A surface rich in lysine, arginine and asparagine poses a chemical problem for a binder: its polar groups are well served by water, and burying them pays only if they find new partners. The site considered here, on hypoxanthine-guanine phosphoribosyltransferase from Candidatus Hepatoplasma crinochetorum, combined such loops with a short strand and a partly hydrophobic helix face. The binder was a 126-residue nanobody. All structures and effects on binding came from computational prediction, not from experiment.

Target sequence: MGTENNYLLKTIKTDQEINKAVSNLAKILNNRFNNEKVVFIIIMKGGLYLGLDLARKCKFDIAFDFIYSNSYYLNKKLNKPKITYKKTIDLKNENIIIIDDLIDSGETIFKIIKILKKQKPLSISVIALYNKRRNNEFLKDIKKYICFSEIPPGFLLGYGLDYDEKYRNLNYLGIIKSNNIKE

Starting nanobody: QVQLQESGGGLVQAGGSLRLSCAASGGTLGDYIMAWFRQAPGKAREFAAGITGTGSKIDYEDSVKGRFTISRDNAKNTMYLQMNSLKPEDTAVYYCAAQDASLPYSLDDEEFYTYWGKGTQVTVSS

Backbone model:
Amino acid sequence: MGTENNYLLKTIKTDQEINKAVSNLAKILNNRFNNEKVVFIIIMKGGLYLGLDLARKCKFDIAFDFIYSNSYYLNKKLNKPKITYKKTIDLKNENIIIIDDLIDSGETIFKIIKILKKQKPLSISVIALYNKRRNNEFLKDIKKYICFSEIPPGFLLGYGLDYDEKYRNLNYLGIIKSNNIKE
Amino acid sequence: QVQLQESGGGLVQAGGSLRLSCAASGGTLGDYIMAWFRQAPGKAREFAAGITGTGSKIDYEDSVKGRFTISRDNAKNTMYLQMNSLKPEDTAVYYCAAQDASLPYSLDDEEFYTYWGKGTQVTVSS
């Protein structure tokens, strides 16, 4: 099982390490949002696993809404990410946590935050598995909670992260070892 | 458990420089996310700069960006804050803080730091 794609996929965060990180983060959130309601805005589809696993460990009321943000449509790369948000929950005076898989530049999350702020929520925070940037100028004024501080460079798969809609359902985080250096 | 000790504070003229040090004992610095927080008289403690265990991520409060540089020397088990172009409003007690790098983190949120030094006074005269 674990050696059939030996040059394509290496485990970098096990199911146990992910569970530990999510449990510790839930503990912090339980203290912070005690007796409050929180709306989880899950950035689909990458944020799905983190968002649901985190919610199942939280002890406060959680409602869900979803935003699709993609750089591809019908397998074609878009010049700008398309954000699809069909509101099902009123966010006025609500505490909001945006959950994504990875933070890169933070520009897409920043645009999402601007959209959500129009509903005058009480607060907005961001949770992700990993922050790829040395700093996040777009998100400088936003509370960010990150599961892992160090991940080796490479293409990440599993635990909601995909390659061509594959590997999302792995319960661990893996990486493709070989660089795709095109000449 | 890791214990933190700040040093390098003192009195300095506006425009001058200081380098703060945070020595760690009872733990290996590379296993910790570290930050500097500061508290001016009569104000809440605020984030100044933060750095991950390998130095791969660094963040600064806007008011110190470009003037302060956080760094770490894991071989010496010490974190530094180089403070240049000091202003009277930089006058504060500076605290170093640490959190286990294997746990979730937030560089600028003091609630995510378990271990704290006792602080070192920096006074910038005009």
């Amino acid at each position: 099982m674990g050696t059939e794609n030996n040059y394509l996929l290496k485990t970098i965060k096990t199911d146990q390490e992910i569970n530990k990180a999510v449990s510790n983060l839930a503990k912090i959130l339980n203290n912070r949002f005690n007796n409050e309601k929180v709306v989880f805005i899950i950035i689909m589809k990458g944020g799905l696993y983190l968002g649901l696993d985190l919610a199942r460990k939280c002890k406060f009321d959680i409602a869900f809404d979803f935003i699709y943000s993609n750089s591809y449509y019908l397998n074609k790369k878009l010049n700008k990410p398309k954000i699809t948000y069909k509101k099902t929950i009123d966010l006025k005076n609500e505490n909001i946590i945006i959950i994504d898989d990875l933070i890169d530049s933070g520009e897409t999350i920043f645009k999402i935050i601007k959209i959500l702020k129009k509903q005058k929520p009480l607060s907005i925070s961001v949770i992700a598995l990993y922050n790829k940037r040395r700093n996040n100028e777009f998100l400088k004024d936003i509370k960010k909670y990150i599961c892992f501080s160090e991940i080796p460079p490479g293409f990440l798969l599993g635990y909601g992260l995909d390659y061509d809609e594959k590997y999302r359902n792995l319960n661990y985080l893996g990486i493709i070892k070989s660089n795709n250096i095109k000449e | 458990q890791v214990q933190l000790q700040e040093s390098g504070g003192g009195l300095v003229q506006a425009g001058g420089s200081l380098r703060l040090s945070c020595a760690a004992s009872g733990g290996t610095l590379g296993d910790y996310i570290m930050a500097w927080f500061r508290q001016a008289p009569g104000k809440a403690r605020e984030f100044a700069a933060g750095i991950t265990g390998t130095g791969s991520k660094i963040d600064y409060e806007d008011s110190v960006k470009g003037r302060f540089t956080i760094s770490r020397d894991n071989a010496k088990n010490t974190m530094y804050l180089q403070m240049n172009s000091l202003k009277p409003e930089d006058t504060a007690v500076y605290y170093c803080a640490a959190q286990d790098a294997s746990l979730p983190y937030s560089l600028d949120d003091e609630e995510f730091y378990t271990y704290w030094g006792k602080g070192t006074q920096v006074t910038v005269s005009s």

Numbering is sequential along each chain rather than by an antibody scheme, and residues not marked as the target's belong to the binder. In the starting design, the first lead, CDR2 lay against target Tyr130 to Arg134 and Glu150, while CDR3 followed the target strand at Lys144 to Ile146 and reached the helix. Each candidate was built on, and compared with, the current lead.

Ile58Ser, in CDR2, was predicted to weaken binding. Isoleucine had packed against target Arg134 and paired with it backbone to backbone, whereas serine only grazed Arg134 and Asn135. A larger nonpolar side chain probably helped hold that pairing in place.

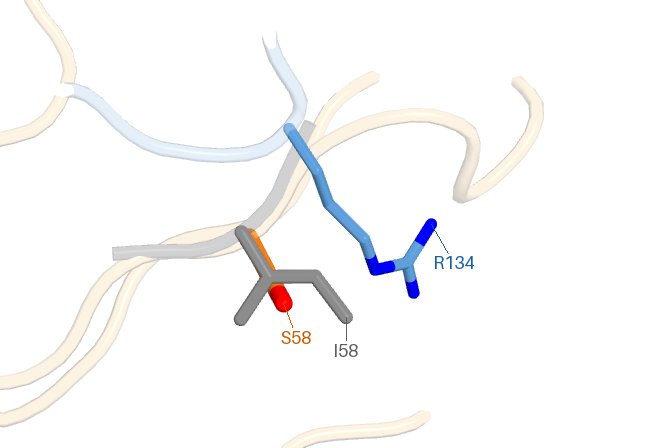
Ile58Ser beside target Arg134, with the old side chain gray, the new one orange and target residues blue. Only one of the repeated predictions is pictured each time, with dashes for its possible hydrogen bonds; only those that persist from model to model count as bonds in the text.

Together, Ile33Leu in CDR1, Ser56Tyr in CDR2 and Leu103Asp in CDR3 were predicted to weaken binding greatly. The original residues had, respectively, touched target Ser149, hydrogen-bonded to target Glu150 and rested on target Asn24. The candidate could not be placed reliably, so the cause remained unresolved.

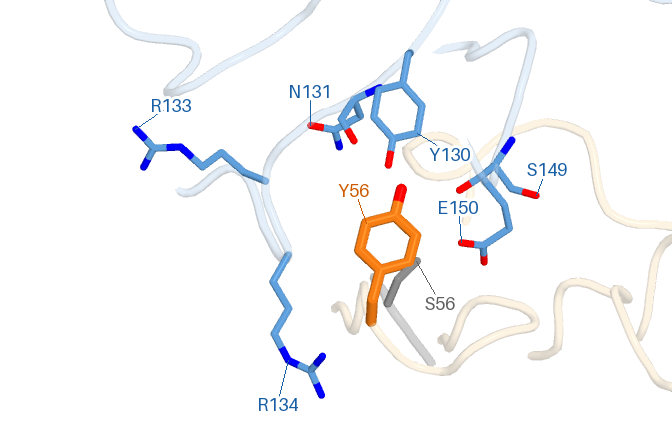
Ser56Tyr, overlaid on the lead's pose, near target Arg134, Ser149 and Glu150.

Ile58Phe with Asp108Glu, in CDR3, left predicted binding essentially unchanged. Phenylalanine kept the backbone pairing and extended the packing to target Asn135, and glutamate formed a salt bridge with target Lys144. Lost contacts elsewhere, including backbone hydrogen bonds from Thr54 and Gly55, may have offset these gains.

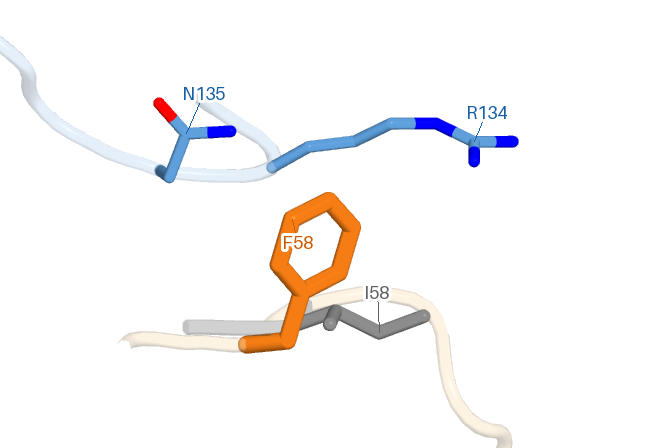
Ile58Phe with target Arg134 and Asn135.

Asp108Glu alone also made little predicted difference. Aspartate had scarcely reached target Lys143; the longer glutamate packed against it and engaged both the charge and the backbone of target Lys144. However, Ile33 lost its packing on target Ser149, and Thr54 its backbone bond to target Glu150. The starting design remained the lead.

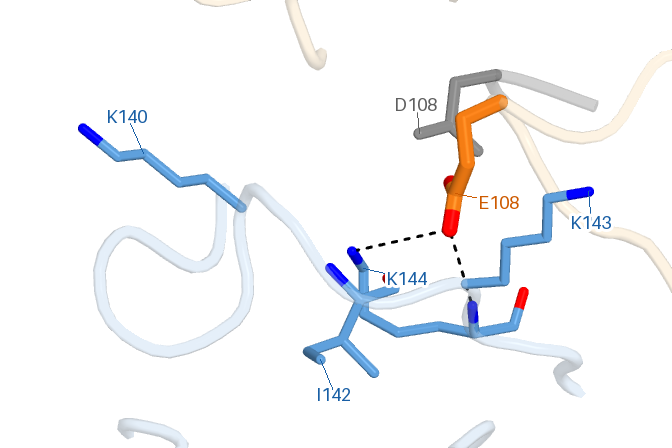
Asp108Glu with target Lys140, Ile142, Lys143 and Lys144.

A candidate combining Gly53Ser in CDR2, Ile58Phe, and Ser102Thr in CDR3 was predicted to strengthen binding, and became the current lead. The contacts offered little explanation: positions 53 and 102 stayed at the fringe, near target Glu150 and Lys20, and Phe58 met target Arg134 much as isoleucine had. No single replacement could be credited.

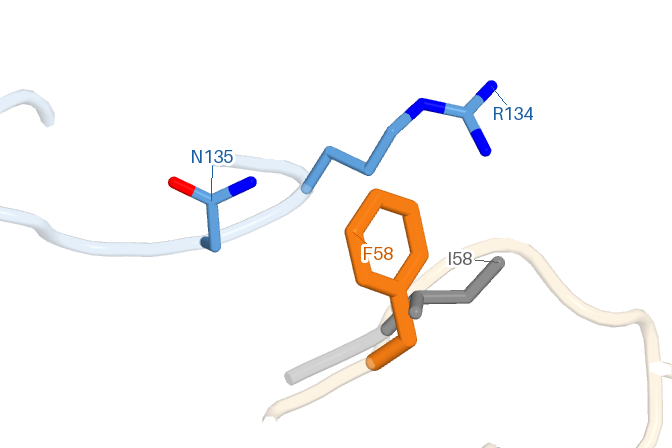
Ile58Phe alongside target Arg134 and Asn135.

For Ala101Val and Glu111Tyr, both in CDR3, the prediction was much weaker binding. Tyrosine gained packing on target Arg32, but position 101 lost its backbone hydrogen bond to target Ser149, and Asp108 lost a salt bridge with target Lys143. Branched valine may have been too bulky for the close approach that alanine allowed.

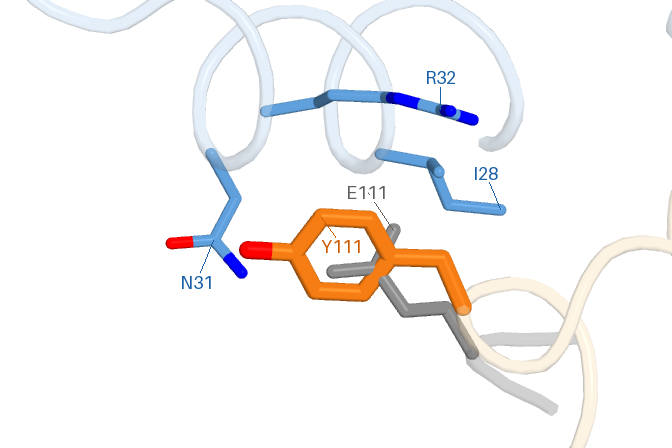
Ala101Val's companion, Glu111Tyr, with target Ile28, Asn31 and Arg32.

Ser56Asp paired with Ala101Leu was likewise predicted to weaken binding sharply. No dependable pose emerged to show what became of the hydrogen bonds to target Glu150 and Ser149. Repulsion between aspartate and Glu150, or crowding by leucine, could each have contributed.

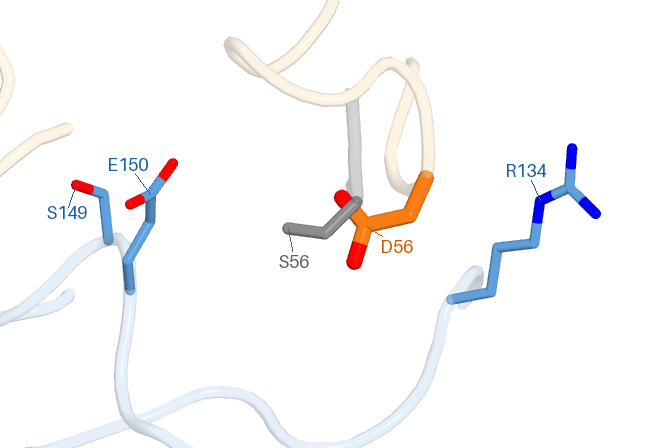
Ser56Asp with target Arg134, Ser149 and Glu150.

On its own, Ser56Arg was predicted to weaken binding. Arginine exchanged serine's hydrogen bond to target Glu150 for a salt bridge, but Lys57 lost packing on target Asn131 and Asp108 lost its bonds to target Lys143. Complementary charge was apparently insufficient where a small, neutral side chain had fitted.

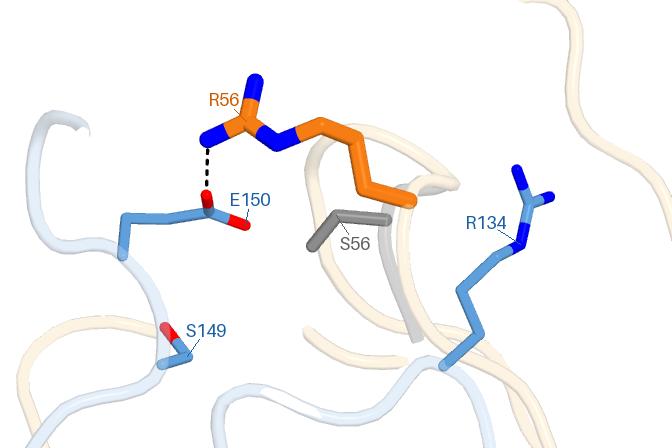
Ser56Arg with target Arg134, Ser149 and Glu150.

Phe112Leu, in CDR3, was predicted to strengthen binding and was carried forward. Leucine gave up the ring's contact with target Leu25 while retaining target Ile28 and Tyr145. Asp109 gained a hydrogen bond to that tyrosine, and Phe58 reached target Asn135, although Lys57 lost its hold on target Asn131. The smaller hydrophobe may have let the loops settle more favorably.

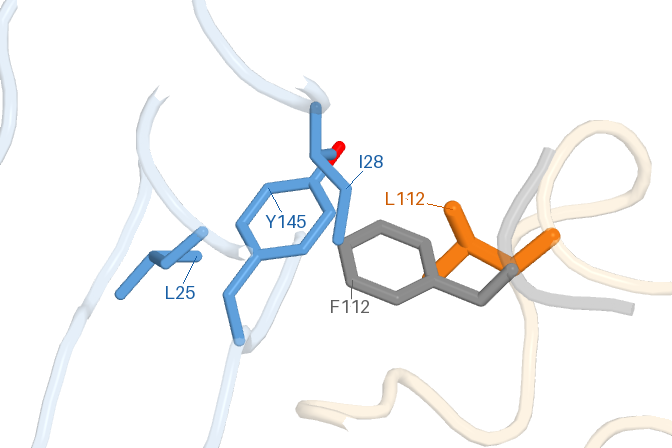
Phe112Leu among target Leu25, Ile28 and Tyr145.

With Gly55Asp in CDR2 and Tyr105Phe and Asp109Phe in CDR3, predicted binding weakened substantially. Phe105 preserved tyrosine's backbone pairing with target Ile146. Phe109 packed on target Lys143 and Tyr145 but could not supply aspartate's hydrogen bond to the latter, and position 55 lost its light touch on target Arg134. Losing that bond, or glycine's flexibility, may have mattered.

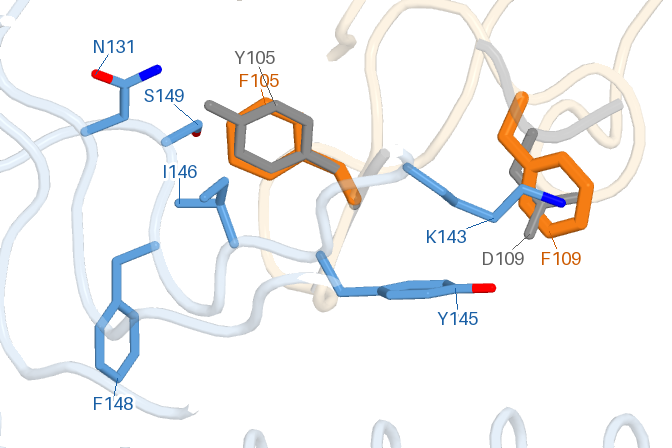
Tyr105Phe and Asp109Phe with target Lys143, Tyr145, Ile146 and Ser149.

Thr52Ser in CDR2, with Pro104Val and Tyr105Ala in CDR3, was predicted to weaken binding severely. Thr52 had been peripheral, but Pro104 had nestled among target Ala21, Asn24, Leu25 and Cys147, and Tyr105 had covered target Ile146 and Ser149. The candidate's pose was uncertain; removing both rings plausibly cost rigidity as well as packing.

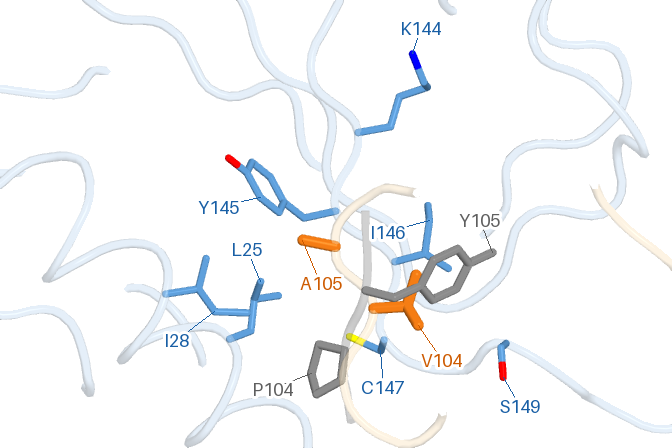
Pro104Val and Tyr105Ala, overlaid on the lead's pose, near target Leu25, Ile146, Cys147 and Ser149.

Asp59Leu in CDR2, together with Asp108Glu, was predicted to strengthen binding, and this candidate became the current lead. Leucine packed on target Asn136, which aspartate had only brushed. Glu108 again bridged to target Lys144, and Lys57 gained contacts with target Tyr130, Asn131 and Ser149. Since Asp108Glu had been neutral earlier, the benefit may have come from leucine or from the combination in this background.

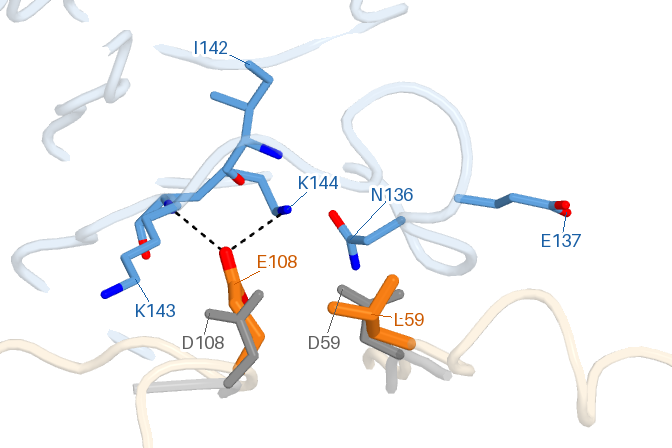
Asp59Leu and Asp108Glu with target Asn136, Lys143 and Lys144.

Leu103Glu had no appreciable predicted effect and was not retained. Glutamate hydrogen-bonded to target Asn24, where leucine had made only glancing contact. At this margin, the new bond perhaps merely replaced bonds to water.

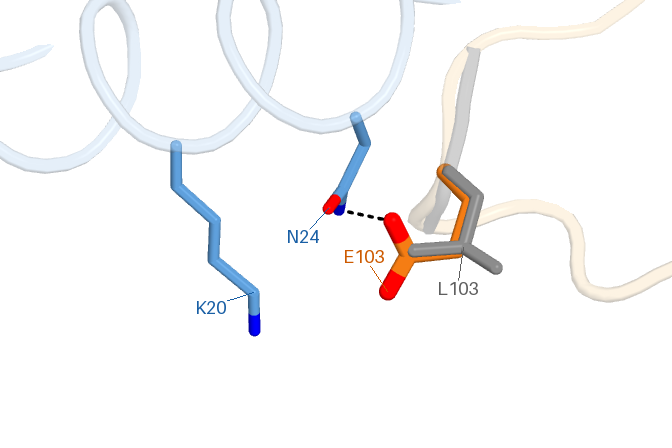
Leu103Glu near target Lys20 and Asn24.

The reversions Phe58Ile and Glu108Asp were jointly predicted to weaken binding. Isoleucine held on to target Arg134 but lost phenylalanine's packing on target Asn135 and backbone bonds with target Asn136. The shorter aspartate bonded to target Lys143 but no longer reached Lys144. Leu59 was still present, suggesting that at least one of the larger side chains contributed alongside it.

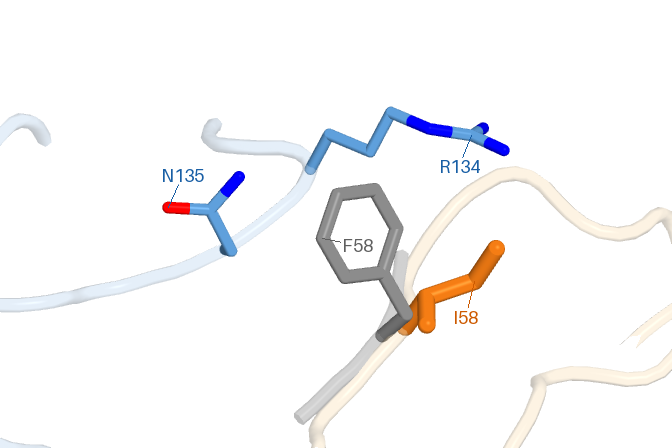
Phe58Ile with target Arg134 and Asn135.

Introducing Ser53Glu and Thr54Tyr in CDR2, along with Tyr105Phe, was predicted to weaken binding markedly. Glu53 hydrogen-bonded to target Ser149 but brought its negative charge close to target Glu150, while Tyr54 traded threonine's side-chain bond to Glu150 for a backbone one. Phe105 again kept tyrosine's contacts, so a poorer match around Glu150 seemed the likelier cause, though it was not isolated.

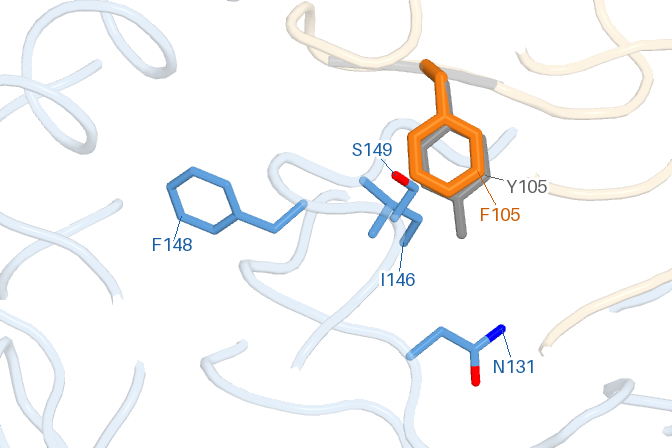
Tyr105Phe with target Asn131, Ile146, Phe148 and Ser149.

Phe58Ile and Glu108Asp, accompanied by Thr114Asp in CDR3, were predicted to weaken binding greatly. The contacts with target Asn135, Asn136 and Lys144 were lost as before, and Asp108 now hardly met target Lys143. Thr114Asp appeared to deepen the loss, but neither threonine nor aspartate engaged the target consistently, so any effect was presumably indirect.

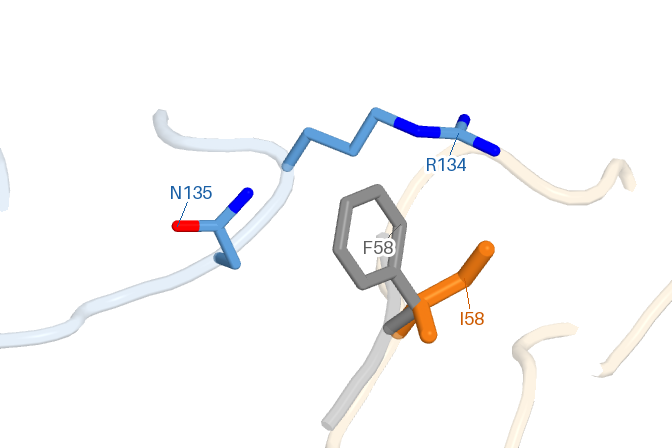
Phe58Ile next to target Arg134 and Asn135.

The best design overall carried Gly53Ser, Ile58Phe, Asp59Leu, Ser102Thr, Asp108Glu and Phe112Leu. It had a confidently modelled interface and was predicted to bind far more strongly than the starting nanobody.

Final nanobody: QVQLQESGGGLVQAGGSLRLSCAASGGTLGDYIMAWFRQAPGKAREFAAGITSTGSKFLYEDSVKGRFTISRDNAKNTMYLQMNSLKPEDTAVYYCAAQDATLPYSLEDEELYTYWGKGTQVTVSS

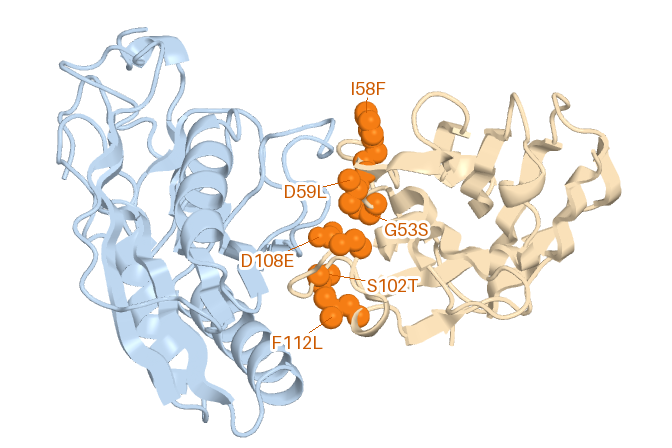
The final complex, with the target pale blue, the binder pale orange and side chains that differ from the start as orange spheres.

For this target, the predictions favored backbone pairing at two places, supported by nonpolar side chains. In CDR2, Phe58 and Leu59 lay along target Arg134 to Asn136, with Lys57 reaching target Tyr130 and the small hydroxyl-bearing Thr54 and Ser56 bonding to target Glu150. In CDR3, Tyr105 paired with target Ile146, flanked by Pro104 on the helix and a compact Ala101 beside target Ser149. Leucine was preferred to phenylalanine at 112, and acidic residues at 108 and 109 suited target Lys144 and Tyr145, although Glu108 gave no predicted gain by itself.

The predictions disfavored serine at 58 and arginine at 56. On the less certain evidence of combined replacements, they also argued against acids near target Glu150, bulk at 101, loss of the rings at 104 and 105, and aspartate at 114. An added salt bridge or hydrogen bond did not by itself ensure stronger predicted binding.